# A minibinder against EthD

The starting design is a 91-residue minibinder that lies against a set of β-strands on the ethyl tert-butyl ether degradation protein EthD, from Pseudomonadota. Every structure and reported effect here comes from computation, not measurement.

Target sequence: MTAKGVFIVRAEVPEADRAEFEDWYQNEHLGEAEKMFNATGAWRGWSQVDSAIHMAFYEFASVEAAVAIQESAALQTLIGKFDEAWGDRVSRTREVIAVAG

Starting design: SEAARREALRPPDYVDVDGRLIVVFTARQFFAAVEEEGGVNLSELSPEEREEALEATVERYQARGIMVLISDLNFEEELEEYVEEEAAAAQ

Predicted complex (target, then binder):
């Protein structure tokens, strides 16, 4: 049985930008990314440990599908859109995980 | 192994998604949480007892309304390494 994969994007967002960032992610970026990645699900929220950290999760039917996102044209396009909207104001890291069980 | 111990001791991420919490563990953070909550060492358990302890911990989070995500591509390999390191440290 192939384990599901999740592609995670963490963004560190300055306090002054968080409301605008949240609205933009919720209303524009999350759905666009879900479609472009052909993900089976997508979620977003704020870390309860560090309020500056926004997390987005994109689910895939397999770990291999999630890993493939890291090298994809879709990711490069979305990075460009993110940078156009936010520039140097918001830094990001990316991670892939396997969902156990 | 000092780095691995520091990783296991760091708190996991908790994320609020529309009023539902998701906890994001690394495998090693999860194993440490299992041991702390269960009052056990995984290296002292049989494979069946380990599986039961892992599942019980997930169920406790789920009973609190928290979705558990374990961020590790090699969960089973991490478990084997964790158990071996623990057994060696107990000498």
């Amino acid at each position: 049985m192939t384990a599901k994969g999740v592609f995670i994007v963490r963004a560190e967002v300055p306090e002054a930008d968080r409301a605008e960032f949240e609205d933009w992610y919720q209303n524009e970026h999350l759905g666009e990314a879900e479609k472009m990645f052909n993900a089976t699900g997508a979620w977003r929220g704020w870390s309860q440990v560090d309020s500056a950290i926004h997390m987005a999760f994109y689910e895939f039917a397999s770990v291999e599908a999630a890993v493939a996102i890291q090298e994809s044209a879709a990711l490069q396009t979305l990075i460009g859109k993110f940078d156009e909207a936010w520039g140097d104001r918001v830094s990001r890291t990316r991670e892939v995980i396997a969902v156990a069980g | 192994s000092e780095a691995a111990r520091r990783e296991a001791l760091r708190p996991p991420d908790y994320v609020d998604v529309d009023g539902r919490l998701i906890v994001v563990f690394t495998a090693r953070q999860f194993f440490a949480a299992v041991e702390e909550e269960g009052g056990v060492n995984l290296s002292e358990l049989s494979p069946e007892e380990r599986e039961e302890a892992l599942e019980a911990t997930v169920e406790r989070y789920q009973a609190r309304g928290i979705m558990v995500l374990i961020s590790d591509l090699n969960f089973e390999e991490e478990l084997e390494e964790y158990v071996e390191e623990e057994a060696a440290a107990a000498q």

On the binder's first strand, D13 forms a salt bridge with target R10 and rests against target M55. Binder Y14 makes a backbone hydrogen bond with target Q48, which binder D16 also touches. Binder V15 covers target G45, M55 and F57, and binder V17 meets target W43.

On the second strand, binder V24 contacts target F57. On the third, binder L69 sits against target V6, F57, I97 and V99, and in the following loop binder L73 reaches target V96 and I97.

Mutations are always in the binder. Each mutant is made from, and compared with, the reference, meaning the best design up to that point.

## The strands and the loop after strand 3

In the D16N/T57I/D72V mutant, the predicted interaction with the target is preserved. Binder V72 gains a backbone hydrogen bond with target A98, where the aspartate has no lasting contact. However, binder N16 only grazes target Q48 and its surroundings, and binder L73 loses target I97, so gains and losses may cancel. Binder position 57, in a helix, stays out of the interface. The starting design remains the reference.

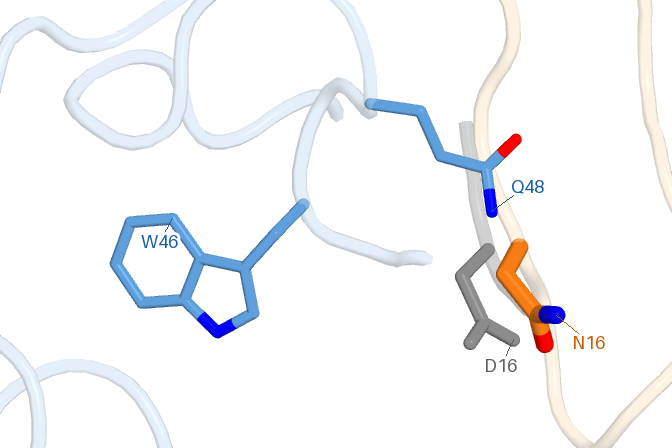
D16N beside target W46 and Q48, with the old side chain in gray, the new one in orange and target residues in blue. These views use one predicted model apiece and draw its polar contacts as dashes; some don't hold up in repeat predictions, and the text doesn't count them.

The D13Q/Y14I/D16W mutant is expected to bind far less avidly than the reference. It cannot be placed reliably on the target, so its contacts are unknown. Glutamine lacks the charge that pairs with target R10, and the other two mutations reshape side chains that lie against target Q48. Any of the three could be responsible.

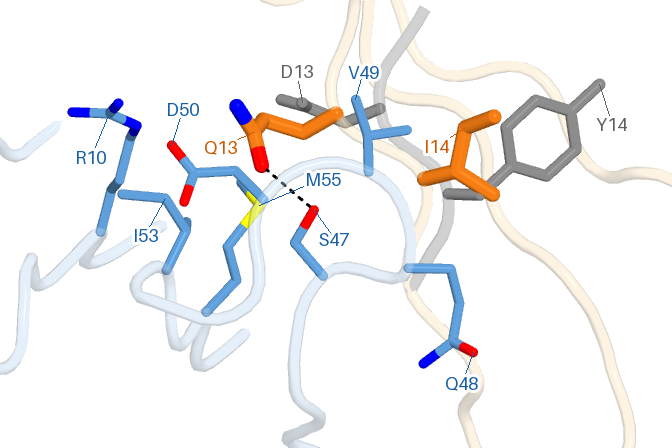
D13Q and Y14I, with target R10, Q48, M55 and nearby residues.

Relative to the reference, V24E/D72E is predicted to bind much worse, and no dependable complex emerges. V24E puts a carboxylate where valine meets the ring of target F57, and burying a charge there is plausibly costly. D72E looks milder, as it keeps the charge of a residue with no regular partner, but the two are not tested separately.

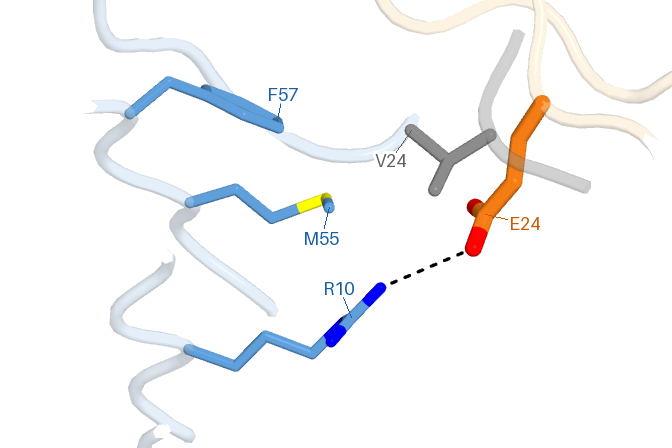
V24E, with target R10, M55 and F57.

The computed effect of Y14F/L21H/L73Y on binding is strongly negative. The mutations remove a hydroxyl beside target Q48, put a polar ring on binder strand 2 where leucine just brushes that glutamine, and enlarge the residue facing target V96 and I97. With the binding mode uncertain, contacts cannot tell which matters.

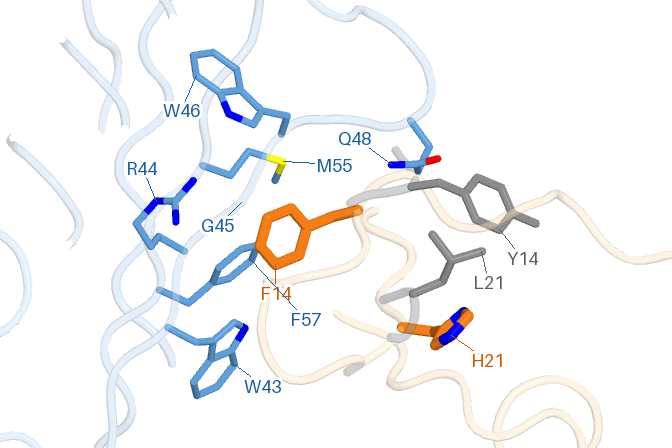
Y14F and L21H, with target residues including W43, Q48 and F57.

In the D16M/D72L mutant, the modelled interaction is strengthened. Binder M16 keeps the contact with target Q48 and adds a backbone hydrogen bond with target W46. Unlike the aspartate it replaces, binder L72 bonds to the backbone of target A98 and lies against target A98 and V99. Shedding two charges may help both segments settle against the target's strands, though neither mutation can be credited alone. This mutant becomes the reference.

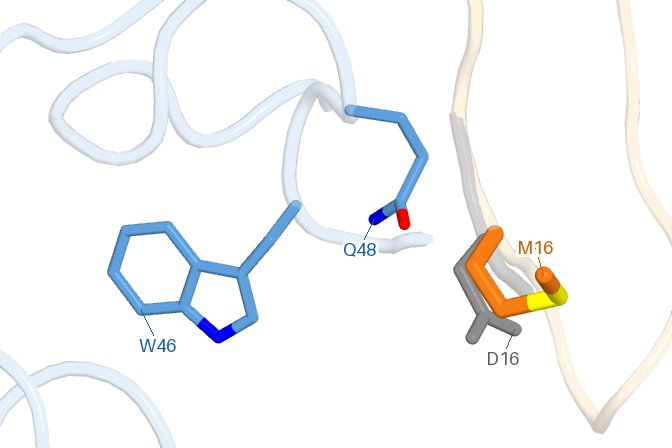
D16M, with target W46 and Q48.

The D13A/L72F mutant is predicted to bind much less avidly than the reference, and its position on the target is unresolved. Alanine cannot form the salt bridge with target R10 and offers less surface to target M55. Phenylalanine may also be too bulky for the leucine's place on target A98 and V99.

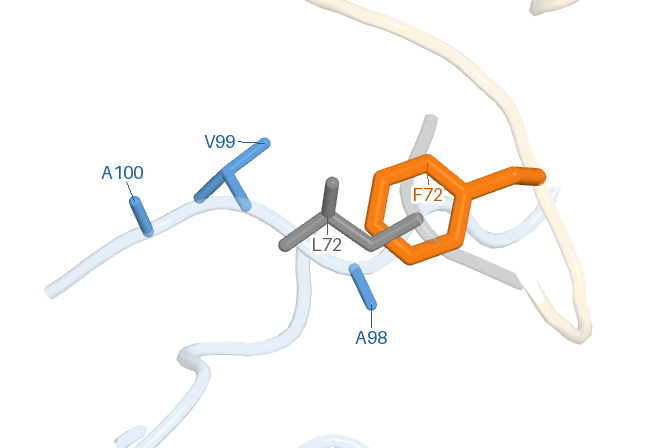
L72F laid onto the reference's pose, with target A98, V99 and A100.

Compared with the reference, D13E/S71I/L72S is expected to bind far worse, again without a trustworthy structure. Glutamate keeps the charge facing target R10, but its extra length may spoil the geometry. S71I adds a branched side chain beside target I97, and L72S removes the nonpolar surface covering target A98 and V99. The result therefore does not show whether glutamate alone would be tolerated.

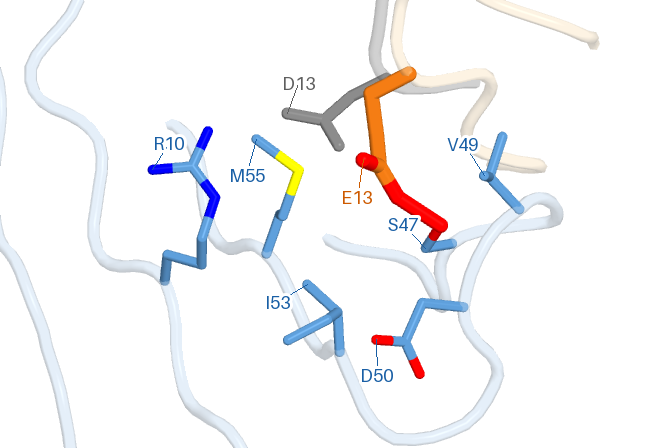
D13E, with target R10, M55 and neighbouring residues.

The predicted effect of S71D on binding is positive. Like the serine, binder D71 rests against target I97, and it adds a hydrogen bond to the backbone of target A98. A carboxylate is a good acceptor for an exposed backbone NH, so the new bond plausibly pins the loop in place. Binder L72 now also reaches target A100, and binder V17 picks up target R44. The mutation is carried forward.

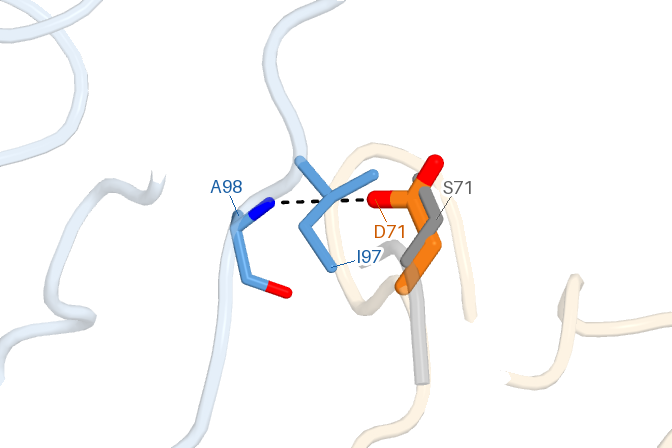
S71D, with target I97 and A98.

In the Y14L/M16N/L73M mutant, the computed interaction is strengthened. Binder L73 only skims target A98 in the reference, whereas M73 lies against target V63, V96 and I97, a nonpolar patch that should suit a long, flexible side chain. Binder L14 and N16 keep the backbone bonds to target Q48 and W46, respectively. Binder position 14 loses target V49, and binder I22 loses target W43. The methionine is the most visible gain but is not isolated, and all three mutations enter the reference.

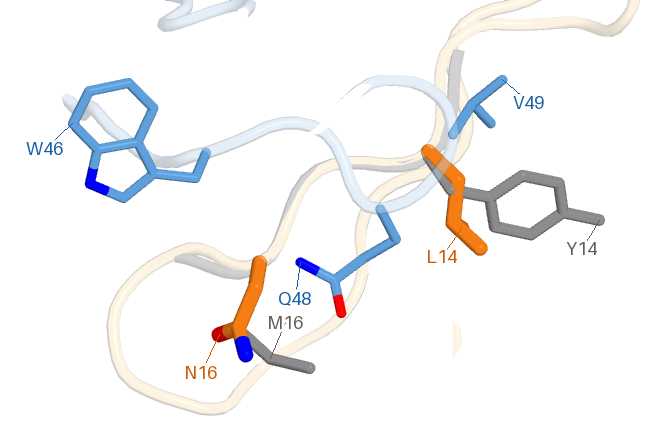
Y14L and M16N, with target W46, Q48 and V49.

## Strand 1 and the contacts around target W46 and Q48

The V15L mutant is expected to bind far less avidly than the reference. Leucine touches target G45, M55 and F57 just as valine does. Yet binder N16 loses both its backbone bond with target W46 and its contact with target Q48, and binder V17 leaves target R44. The extra carbon probably wedges the strand away from the target. New contacts from binder I22 and L69 to target W43 do not make up for it.

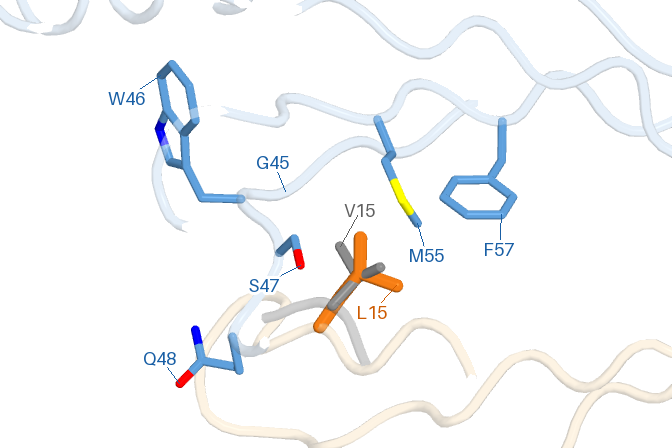
V15L, with target G45 through Q48, M55 and F57.

Relative to the reference, N16Y/I70M/M73F is predicted to bind much worse. Binder Y16 still touches target Q48 but lacks the bond to target W46, and binder V17 loses target R44. Binder F73 trades the patch at target V63, V96 and I97 for target A98, while binder position 70 stays marginal. Both rings may fit poorly, though their shares of the loss are unknown.

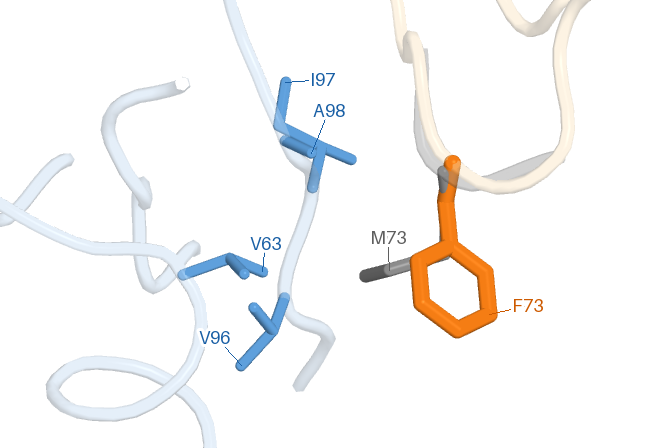
M73F, with target V63, V96, I97 and A98.

The modelled effect of L14I on binding is neutral. Isoleucine keeps the backbone bond and contact with target Q48 and also touches target V49. A bond between main chains can survive a change in side-chain branching, which may explain the tolerance. The reference keeps leucine.

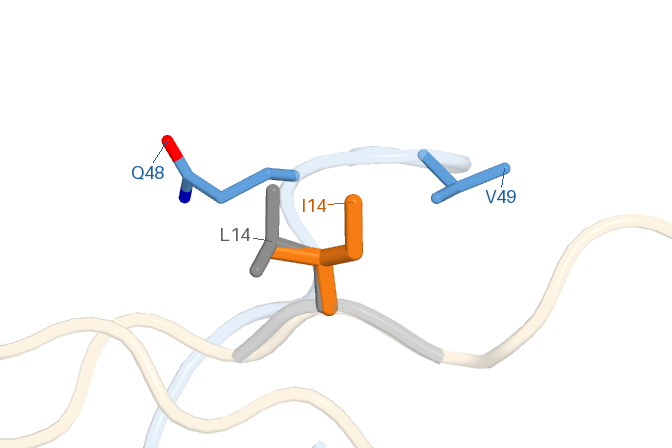
L14I, with target Q48 and V49.

## Helix 4

In the V83A mutant, the predicted interaction is preserved. Neither valine nor alanine makes sustained contact with the target from this helix, which fits the lack of effect. Binder M73 gains a contact with target A98 without evident benefit, and the mutation is not kept.

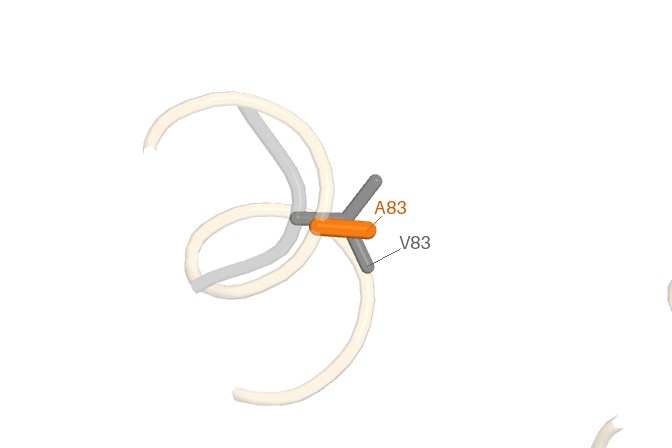
V83A, with no target residue near enough to draw.

## The surfaces facing target W43 to Q48 and V96 to A100

The V15K/N16F mutant is expected to bind far less avidly than the reference, and no reliable bound arrangement is found. Lysine brings length and charge to the valine's nonpolar site on target G45, M55 and F57, where even leucine is costly. Phenylalanine may additionally disturb the backbone pairing with target W46.

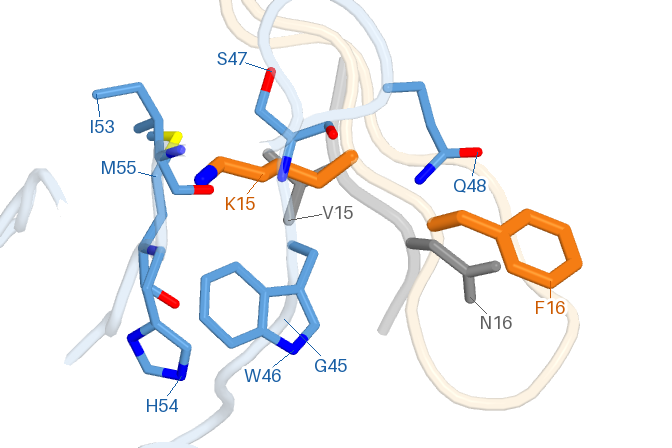
V15K and N16F laid onto the reference's pose, with target residues including G45, W46, Q48 and M55.

Against the reference, D71P is predicted to bind much worse. Proline loses the hydrogen bond to target A98 and makes only glancing contact with target E95 and I97. Further away, binder N16 lets go of target W46 and Q48, and binder V17 of target R44. Binder I22, M67 and L69 gain contacts with target F57, W43 and I97, respectively, suggesting that the constrained loop shifts how the whole binder sits.

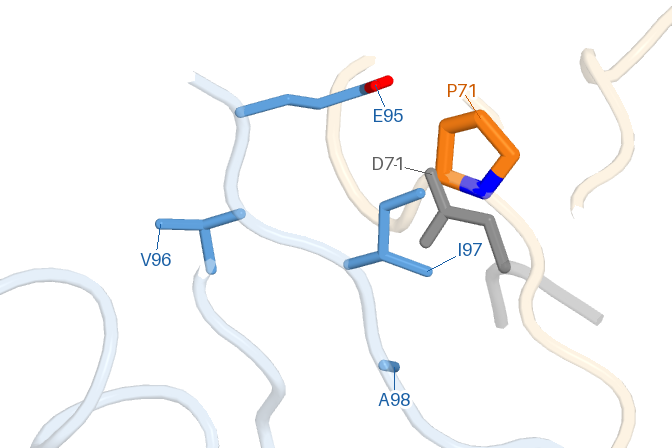
D71P, with target E95, V96, I97 and A98.

The computed effect of L69I/L72V on binding is neutral. Binder position 69 moves from target F57 and V99 to target W43. Binder V72 no longer reaches target A100 but retains the backbone bond to target A98 and the contacts with target A98 and V99. Elsewhere, binder I22 gains target W43 and binder M73 gains target A98, while binder D71 approaches the like charge of target E95. These changes may offset one another, and the reference stands.

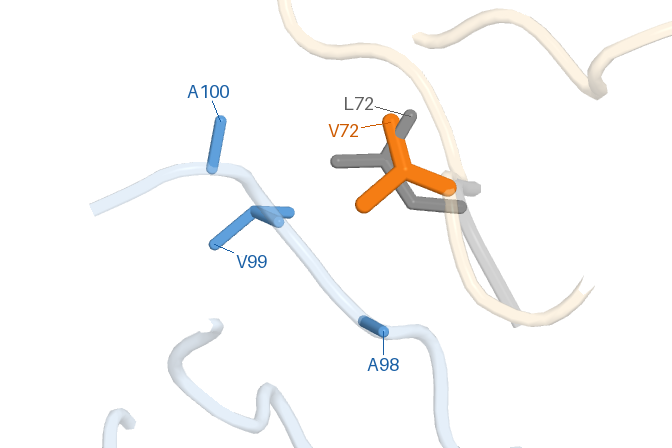
L72V, with target A98, V99 and A100.

In the I70L mutant, the modelled interaction is maintained. Both isomers only brush target A98 and V99, so their shapes probably matter little to the interface. Binder M73 exchanges target V63 for target A98. The mutation is not adopted.

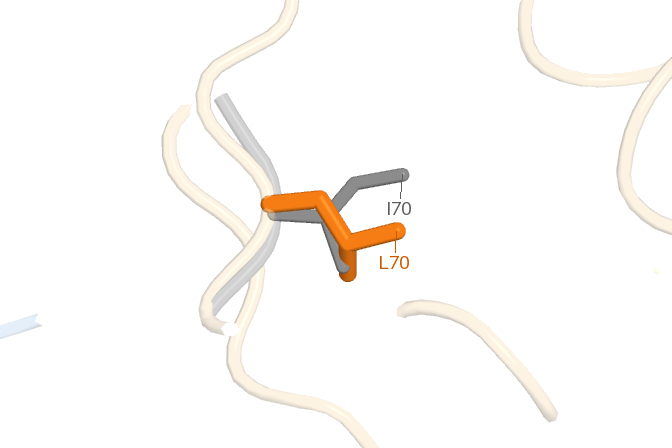
I70L, with no target residue close enough to show.

The V17Q mutant is predicted to bind less avidly than the reference. Glutamine lies against target W43 instead of target R44, and binder I22 also gains that tryptophan. These contacts do not clearly explain the loss. One possibility is that valine, being β-branched and nonpolar, better supports the strand.

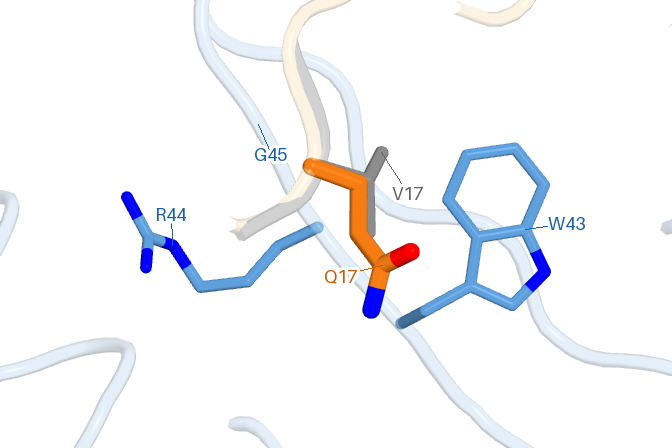
V17Q, with target W43, R44 and G45.

## The whole interface

The best design overall carries Y14L, D16N, S71D, D72L and L73M. It is predicted to bind far better than the starting design, and its interface is modelled with confidence.

Final design: SEAARREALRPPDLVNVDGRLIVVFTARQFFAAVEEEGGVNLSELSPEEREEALEATVERYQARGIMVLIDLMNFEEELEEYVEEEAAAAQ

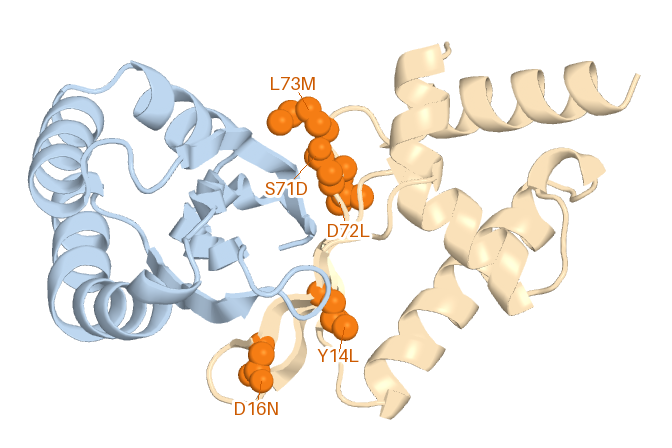
The final complex, with the target in pale blue, the binder in pale orange and side chains that differ from the start as orange spheres.

The predictions favor a binder that hydrogen-bonds to the target's backbone in two places, with nonpolar side chains between them. On strand 1, binder positions 14 and 16 pair with target Q48 and W46. Leucine or isoleucine serves at 14. Methionine or asparagine serves at 16, although asparagine makes the bond only in the later designs. Valine is preferred at binder positions 15 and 17. Binder D13, opposite target R10, and binder V24, on target F57, are best retained, with the caveat that they are only changed alongside other residues.

In the binder's loop, the predictions favor aspartate at 71 to bond with the backbone of target A98, an aliphatic residue such as leucine at 72, and methionine at 73 for target V63, V96 and I97. Binder positions 69, 70 and 83 tolerate the conservative changes tried.

The clearest things to avoid in the binder are a larger side chain at 15 and proline at 71, followed by glutamine at 17. Charges at 15 or 24 and aromatic rings at 16, 72 or 73 also accompany large predicted losses, though that evidence comes only from combined mutations.